# Minibinder design against a Methylobacterium fibronectin type III domain-containing protein

The target was a fibronectin type III domain-containing protein from Methylobacterium.

Target sequence: MQLKPNMTVIEGQAKSVDPAPDGWGETVEFAVEQSGPADGYSDFLKASPGSTVTMFTAEPGTVQPGLSYTVTASVLGGPTGERVVLQDVKAKDR

Starting minibinder: DYKQFDLNSPQGRYALAYDLLKEGLSFEEAKKEHIKEMRKAGRKVTKLLRNYIEGLLEQAIAEIAAQ

All structures and binding outcomes here were computed, and none was measured in an experiment.

## 1. Y52L

Y52, in binder helix 3, packed against the target's F44, V75 and E82. The Y52L variant was predicted to be far less able to bind. Leucine reached only F44, and binder L56 lost contact with target L3. The shorter side chain probably could not span the surface that the aromatic ring had covered. The starting design remained the parent sequence.

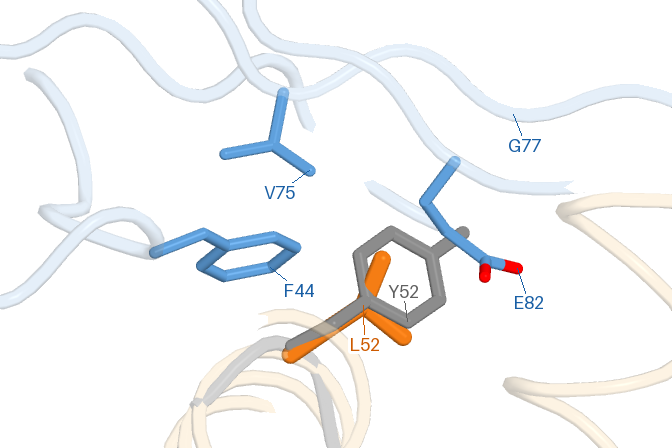
Y52L beside target F44, V75, G77 and E82, with the old side chain in gray, the new one in orange and target residues in blue. Throughout, dashed lines are the polar contacts of just the one model drawn; some don't hold up in repeat predictions, and the text doesn't count them.

## 2. M38N/Y52M

M38, in helix 2, only grazed target E82, while Y52 lay across F44, V75 and E82. The computed call on M38N/Y52M was worse binding, and the parent sequence was kept.

N38 made no lasting contact, and M52 held F44 and E82 but missed V75. Binder N8 picked up target P79 and binder L48 picked up target R83, while L56 again lost L3. M38N may have contributed, but both replacements of Y52 gave up V75, suggesting that the ring's breadth mattered.

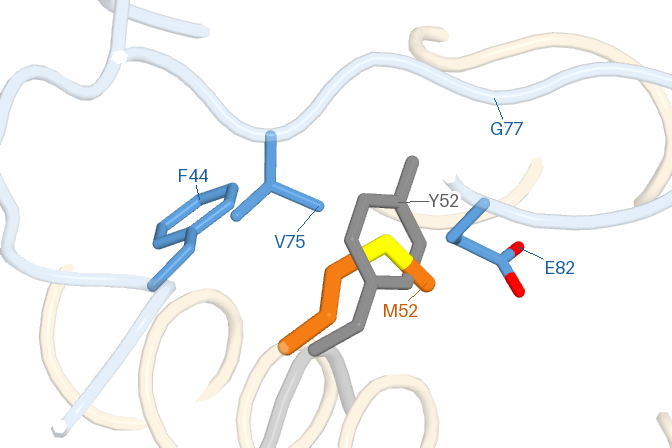
Y52M with target F44, V75, G77 and E82.

## 3. P10D

P10, in helix 1, lightly brushed target L3 and G77. With P10D, the binder was expected to hold the target about as tightly as before. Aspartate packed on both residues and hydrogen-bonded to the G77 backbone, while binder A15 lost target M1. The gains may have been offset by that loss or by the cost of stripping water from a carboxylate. The substitution was not carried forward.

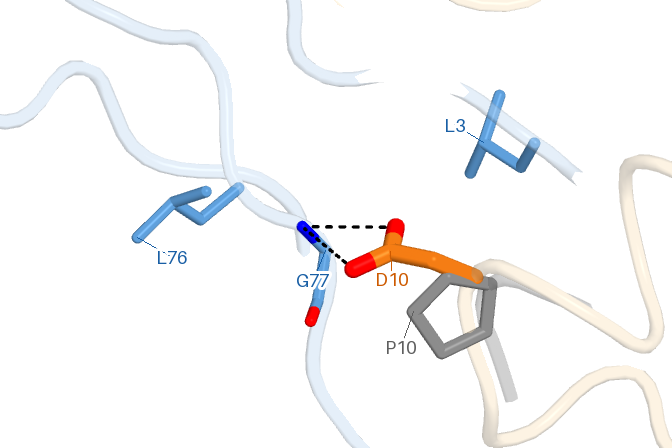
P10D with target L3, L76 and G77.

## 4. Y14F/E63S

Y14, in helix 1, rested on target M1, Q2 and L3. E63, in helix 3, packed on M1 and hydrogen-bonded to the Q2 backbone. Taking on Y14F/E63S resulted in a large predicted loss of binding, so the parent sequence stood.

The variant could not be placed reliably on the target. Removing the tyrosine hydroxyl and shortening residue 63 may each have loosened the hold on the target's N-terminus, but their effects could not be separated.

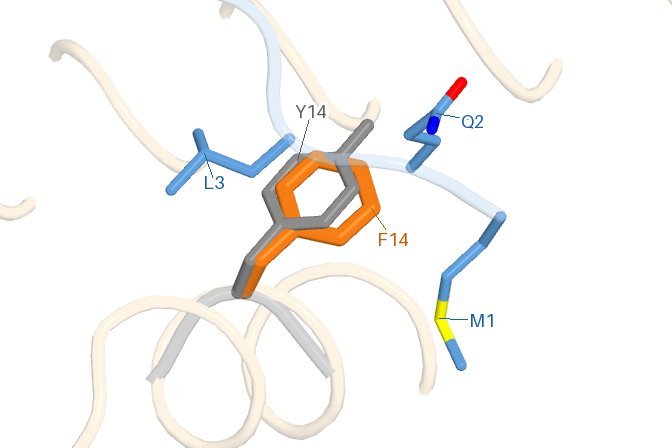
Y14F laid onto the parent's pose, with target M1, Q2 and L3.

## 5. G55A

G55, in helix 3, made only glancing contact with target F44 and K46. On the modelled evidence, G55A was a major loss for binding, and it was dropped. No trustworthy complex emerged. Alanine usually stabilizes a helix relative to glycine, so the likelier problem was space: the helix may have passed too close to the target to admit even a methyl group.

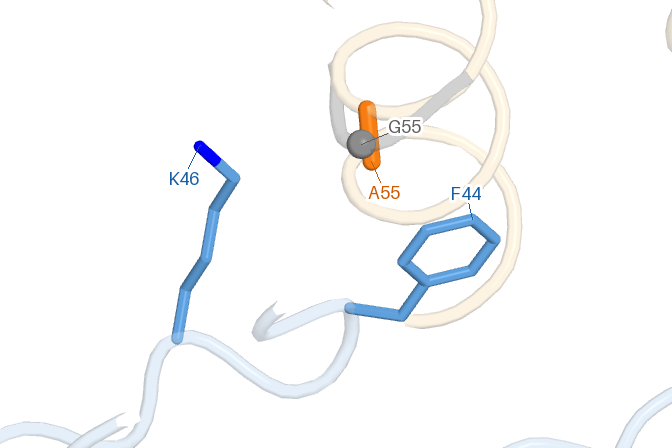
G55A with target F44 and K46.

## 6. Q59F

Q59, in helix 3, packed on target K4 and hydrogen-bonded to the K4 backbone and to S42. Q59F was predicted to leave the binder much less able to bind, and was rejected. The binding mode became uncertain. A phenyl ring cannot replace the amide's hydrogen bonds, and its bulk may also have suited this polar site poorly.

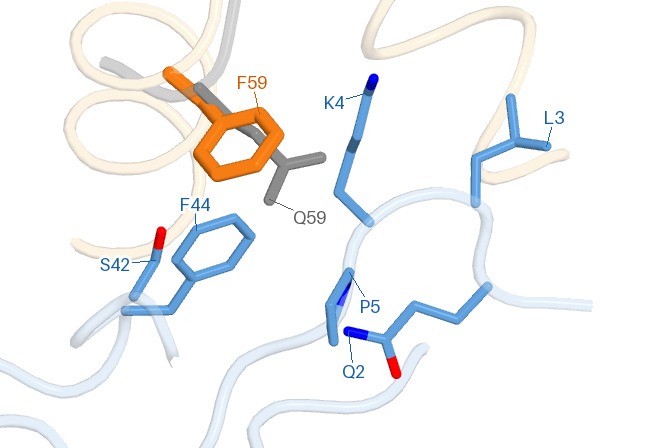
Q59F among target Q2, L3, K4, P5, S42 and F44.

## 7. G55F

This step placed a large aromatic side chain at G55, which had just skimmed target F44 and K46. The computed call on G55F was far worse binding, and glycine stayed. Again there was no dependable placement. Although phenylalanine could in principle pack with F44, the similar results for a small and a large side chain pointed to a lack of room.

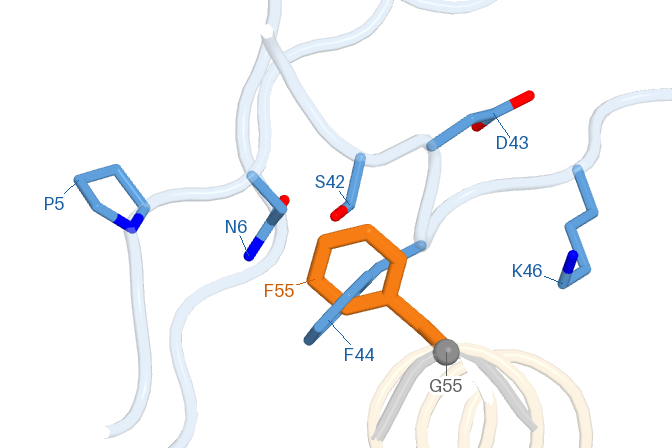
G55F laid onto the parent's pose, with target P5, N6, S42, D43, F44 and K46.

## 8. A15Y/Q59R

A15, in helix 1, touched target M1, and Q59 formed its hydrogen bonds with K4 and S42. With A15Y/Q59R, the binder was expected to hold the target far more loosely, and neither substitution was kept.

The model settled on no convincing complex. Arginine can donate hydrogen bonds, but it is longer than glutamine and would bring a positive charge near target K4. Loss of the well-fitted amide was a plausible cause, as with Q59F, though crowding by Y15 could not be excluded.

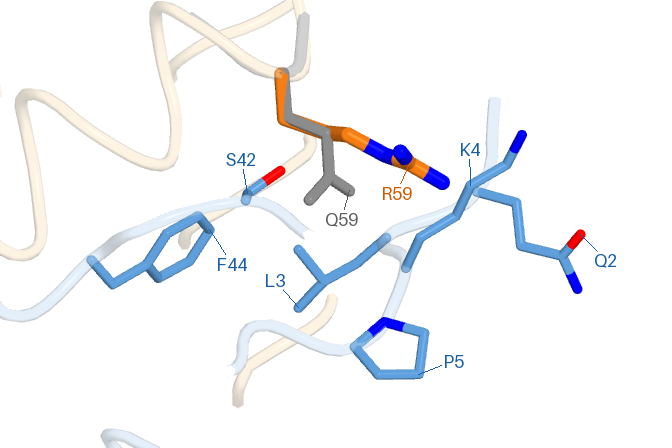
Q59R laid onto the parent's pose, with target Q2, L3, K4, P5, S42 and F44.

## 9. Y18F/L48S

Y18, in helix 1, packed on target M1, while L48, in helix 3, sat against V75, E82 and V84 on the target's strands. Adopting Y18F/L48S led to a steep predicted loss of binding, leaving the parent sequence unchanged.

The variant's position on the target was unresolved. L48S was the more drastic change, since a small polar serine would leave the valines poorly covered, but the missing Y18 hydroxyl may also have mattered.

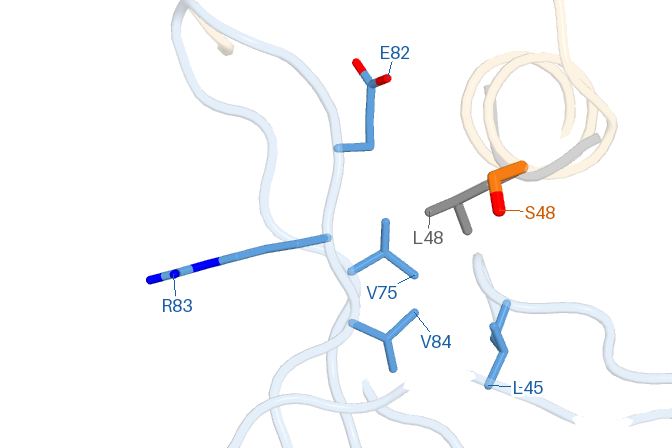
L48S laid onto the parent's pose, with target L45, V75, E82, R83 and V84.

## 10. E54Y

E54, in helix 3, had only marginal contact with target K46. As modelled, E54Y was a severe setback for binding, and it was discarded. No reliable complex was obtained, and so faint an original contact did not explain the size of the effect. Losing negative charge near K46, or adding bulk there, may have contributed.

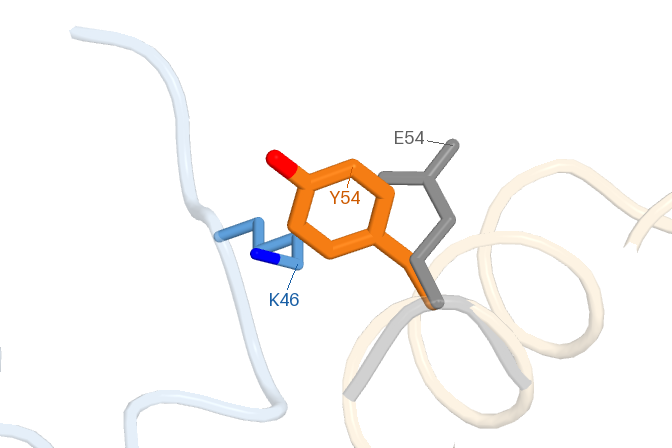
E54Y laid onto the parent's pose, with target K46.

## 11. S9A/R13M

S9, in the loop before helix 1, had no persistent target contact. R13, in helix 1, packed on target G77 and formed a salt bridge with E82. The S9A/R13M variant was predicted to be better able to bind, and it became the parent sequence.

A9 stayed clear of the target, and M13 only grazed E82. Binder P10 now packed on G77, while binder E63 lost its hydrogen bond to the Q2 backbone. The R13 salt bridge was evidently dispensable. Helix 1 may have settled more favorably against the target, but the contacts did not clearly explain the gain, and neither substitution could be credited alone.

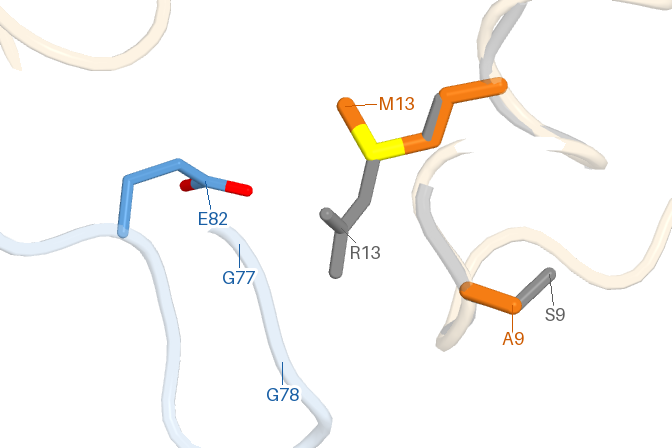
R13M and S9A, with target G77, G78 and E82.

## 12. P10I/E58R

In the new parent sequence, P10 packed on target G77, and E58, in helix 3, formed a salt bridge with target K46. The computed call on P10I/E58R was much worse binding, so the pair was not retained.

The binder adopted a different pose. I10 packed on V75 and made a backbone-to-backbone hydrogen bond with G77, while R58 just brushed target W24. Reversing the charge opposite K46 probably turned attraction into repulsion. Position 10 had tolerated aspartate, but a branched isoleucine could also have driven the shift.

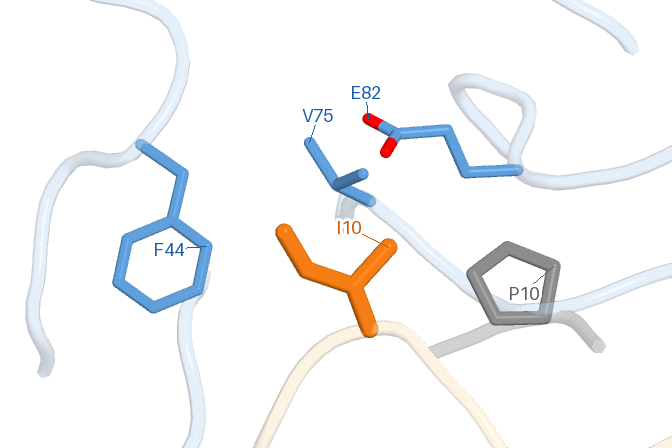
P10I with target F44, V75 and E82, the old binder laid onto the new pose.

## 13. A15R

A15 lay in helix 1 against target M1. With A15R, the binder was expected to hold the target about as well as the parent sequence, which was kept. Arginine still packed on M1, and binder Q11 gained contact with target Q2. Its flexible chain could presumably touch the methionine while leaving the charge in solvent. That tolerance made Q59R the likelier culprit in step 8, although a rigid tyrosine might behave differently.

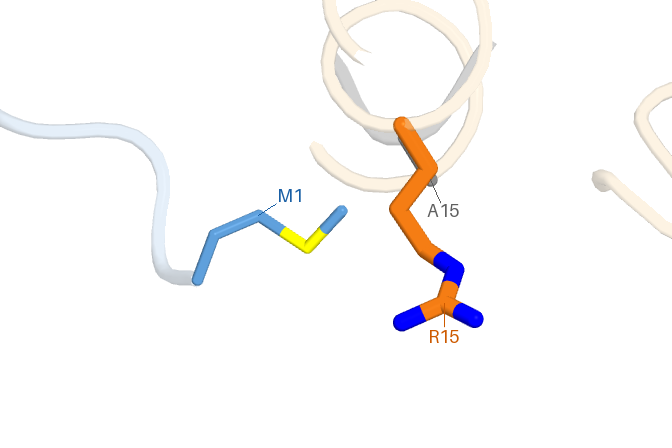
A15R with target M1.

## 14. D19F

D19, in helix 1, had no sustained contact with the target. Taking on D19F resulted in a predicted improvement in binding, and the variant became the parent sequence. F19 made no lasting target contact either, so the contacts offered no explanation. The effect may have been indirect, since aspartate is a poor helix former and replacing it could have steadied the helix carrying Y14 and Y18.

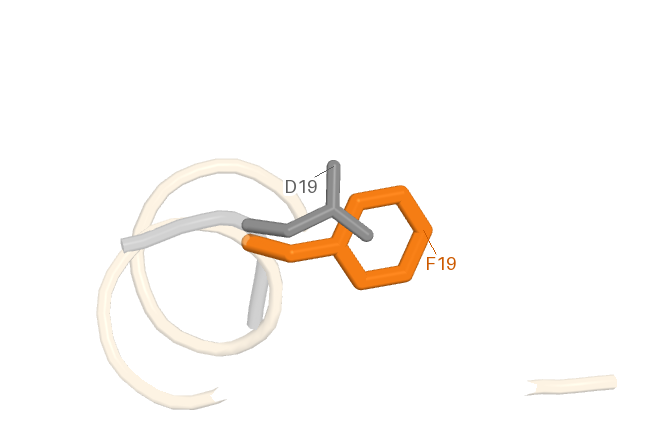
D19F, with no target residue close enough to be drawn.

## 15. Y14R/E63N

Y14 still covered target M1, Q2 and L3, and E63 packed on M1. By the modelled result, Y14R/E63N was a heavy loss for binding, and it was set aside.

The variant had no well-defined position on the target. Arginine was probably a poor replacement for a ring lying on M1 and L3, and asparagine shortened the reach of residue 63. As in step 4, both positions changed together, so either could have been responsible.

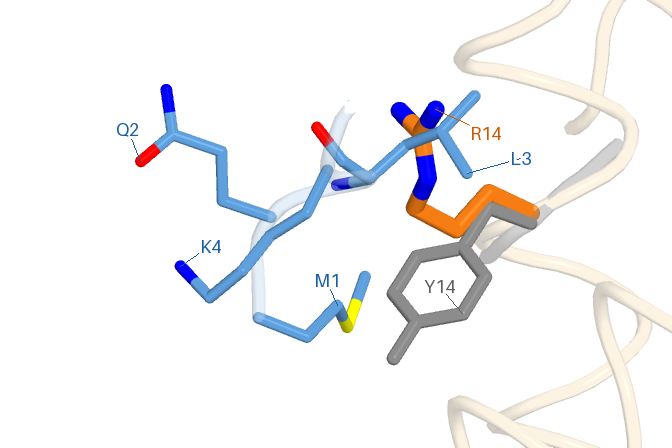
Y14R laid onto the parent's pose, with target M1, Q2, L3 and K4.

## 16. L48E

L48 packed against target V75, E82 and V84. L48E was predicted to leave the binder far less able to bind, and was not kept. No credible complex was found. Glutamate would put a charge against the valines and beside the like charge of E82. Together with the serine variant in step 9, this suggested that the site needed a hydrophobic side chain.

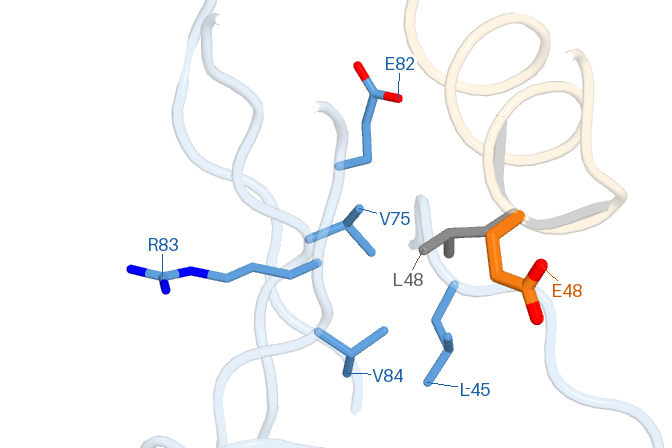
L48E laid onto the parent's pose, with target L45, V75, E82, R83 and V84.

## The resulting design

The best design was S9A/R13M/D19F, from steps 11 and 14. It was predicted to bind far better than the starting design, with a confidently modelled interface.

Final sequence: DYKQFDLNAPQGMYALAYFLLKEGLSFEEAKKEHIKEMRKAGRKVTKLLRNYIEGLLEQAIAEIAAQ

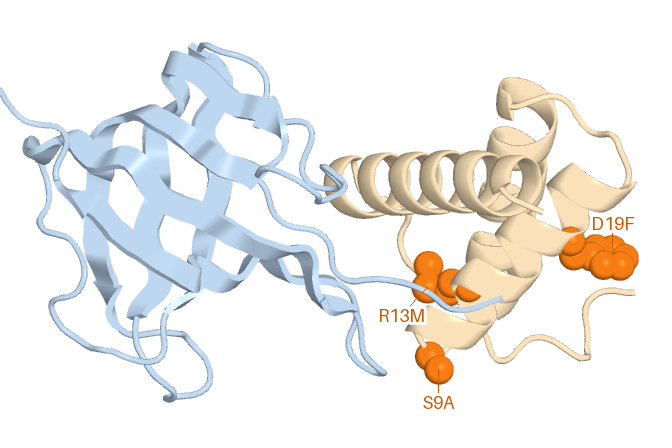
The whole final complex, with the target in pale blue, the binder in pale orange and the side chains that differ from the start as orange spheres.

## What the predictions favored

Binder helix 3 carried much of the interface. The predictions favored hydrophobic packing from L48 on target V75 and V84, and a broad aromatic ring at Y52 across F44, V75 and E82. Beside these, L56 covered target L3 and F44. Position 55 appeared to need glycine and position 59 glutamine, whose amide bonded to the target's K4 backbone. Around target K46, binder N51 packed on the lysine and bonded to the L45 backbone, E58 supplied a salt bridge, and E54 was best left unchanged.

The target's N-terminus was held by binder Y14, Y18 and E63, with Q11 bonding to the M1 and L3 backbone. The predictions supported keeping the two tyrosines and E63, although each was changed only in a pair. Binder P10 packed on target G77, and in the final model binder R43 formed the salt bridge with E82.

The changes to avoid were a polar or acidic residue at 48, a non-aromatic one at 52, a side chain at 55, a bulky replacement at 54 or 59, and probably a positive charge at 58. Positions 10 and 15 tolerated aspartate and arginine, respectively. The predicted gains came from leaving the main contacts intact and changing the periphery, in and just before helix 1.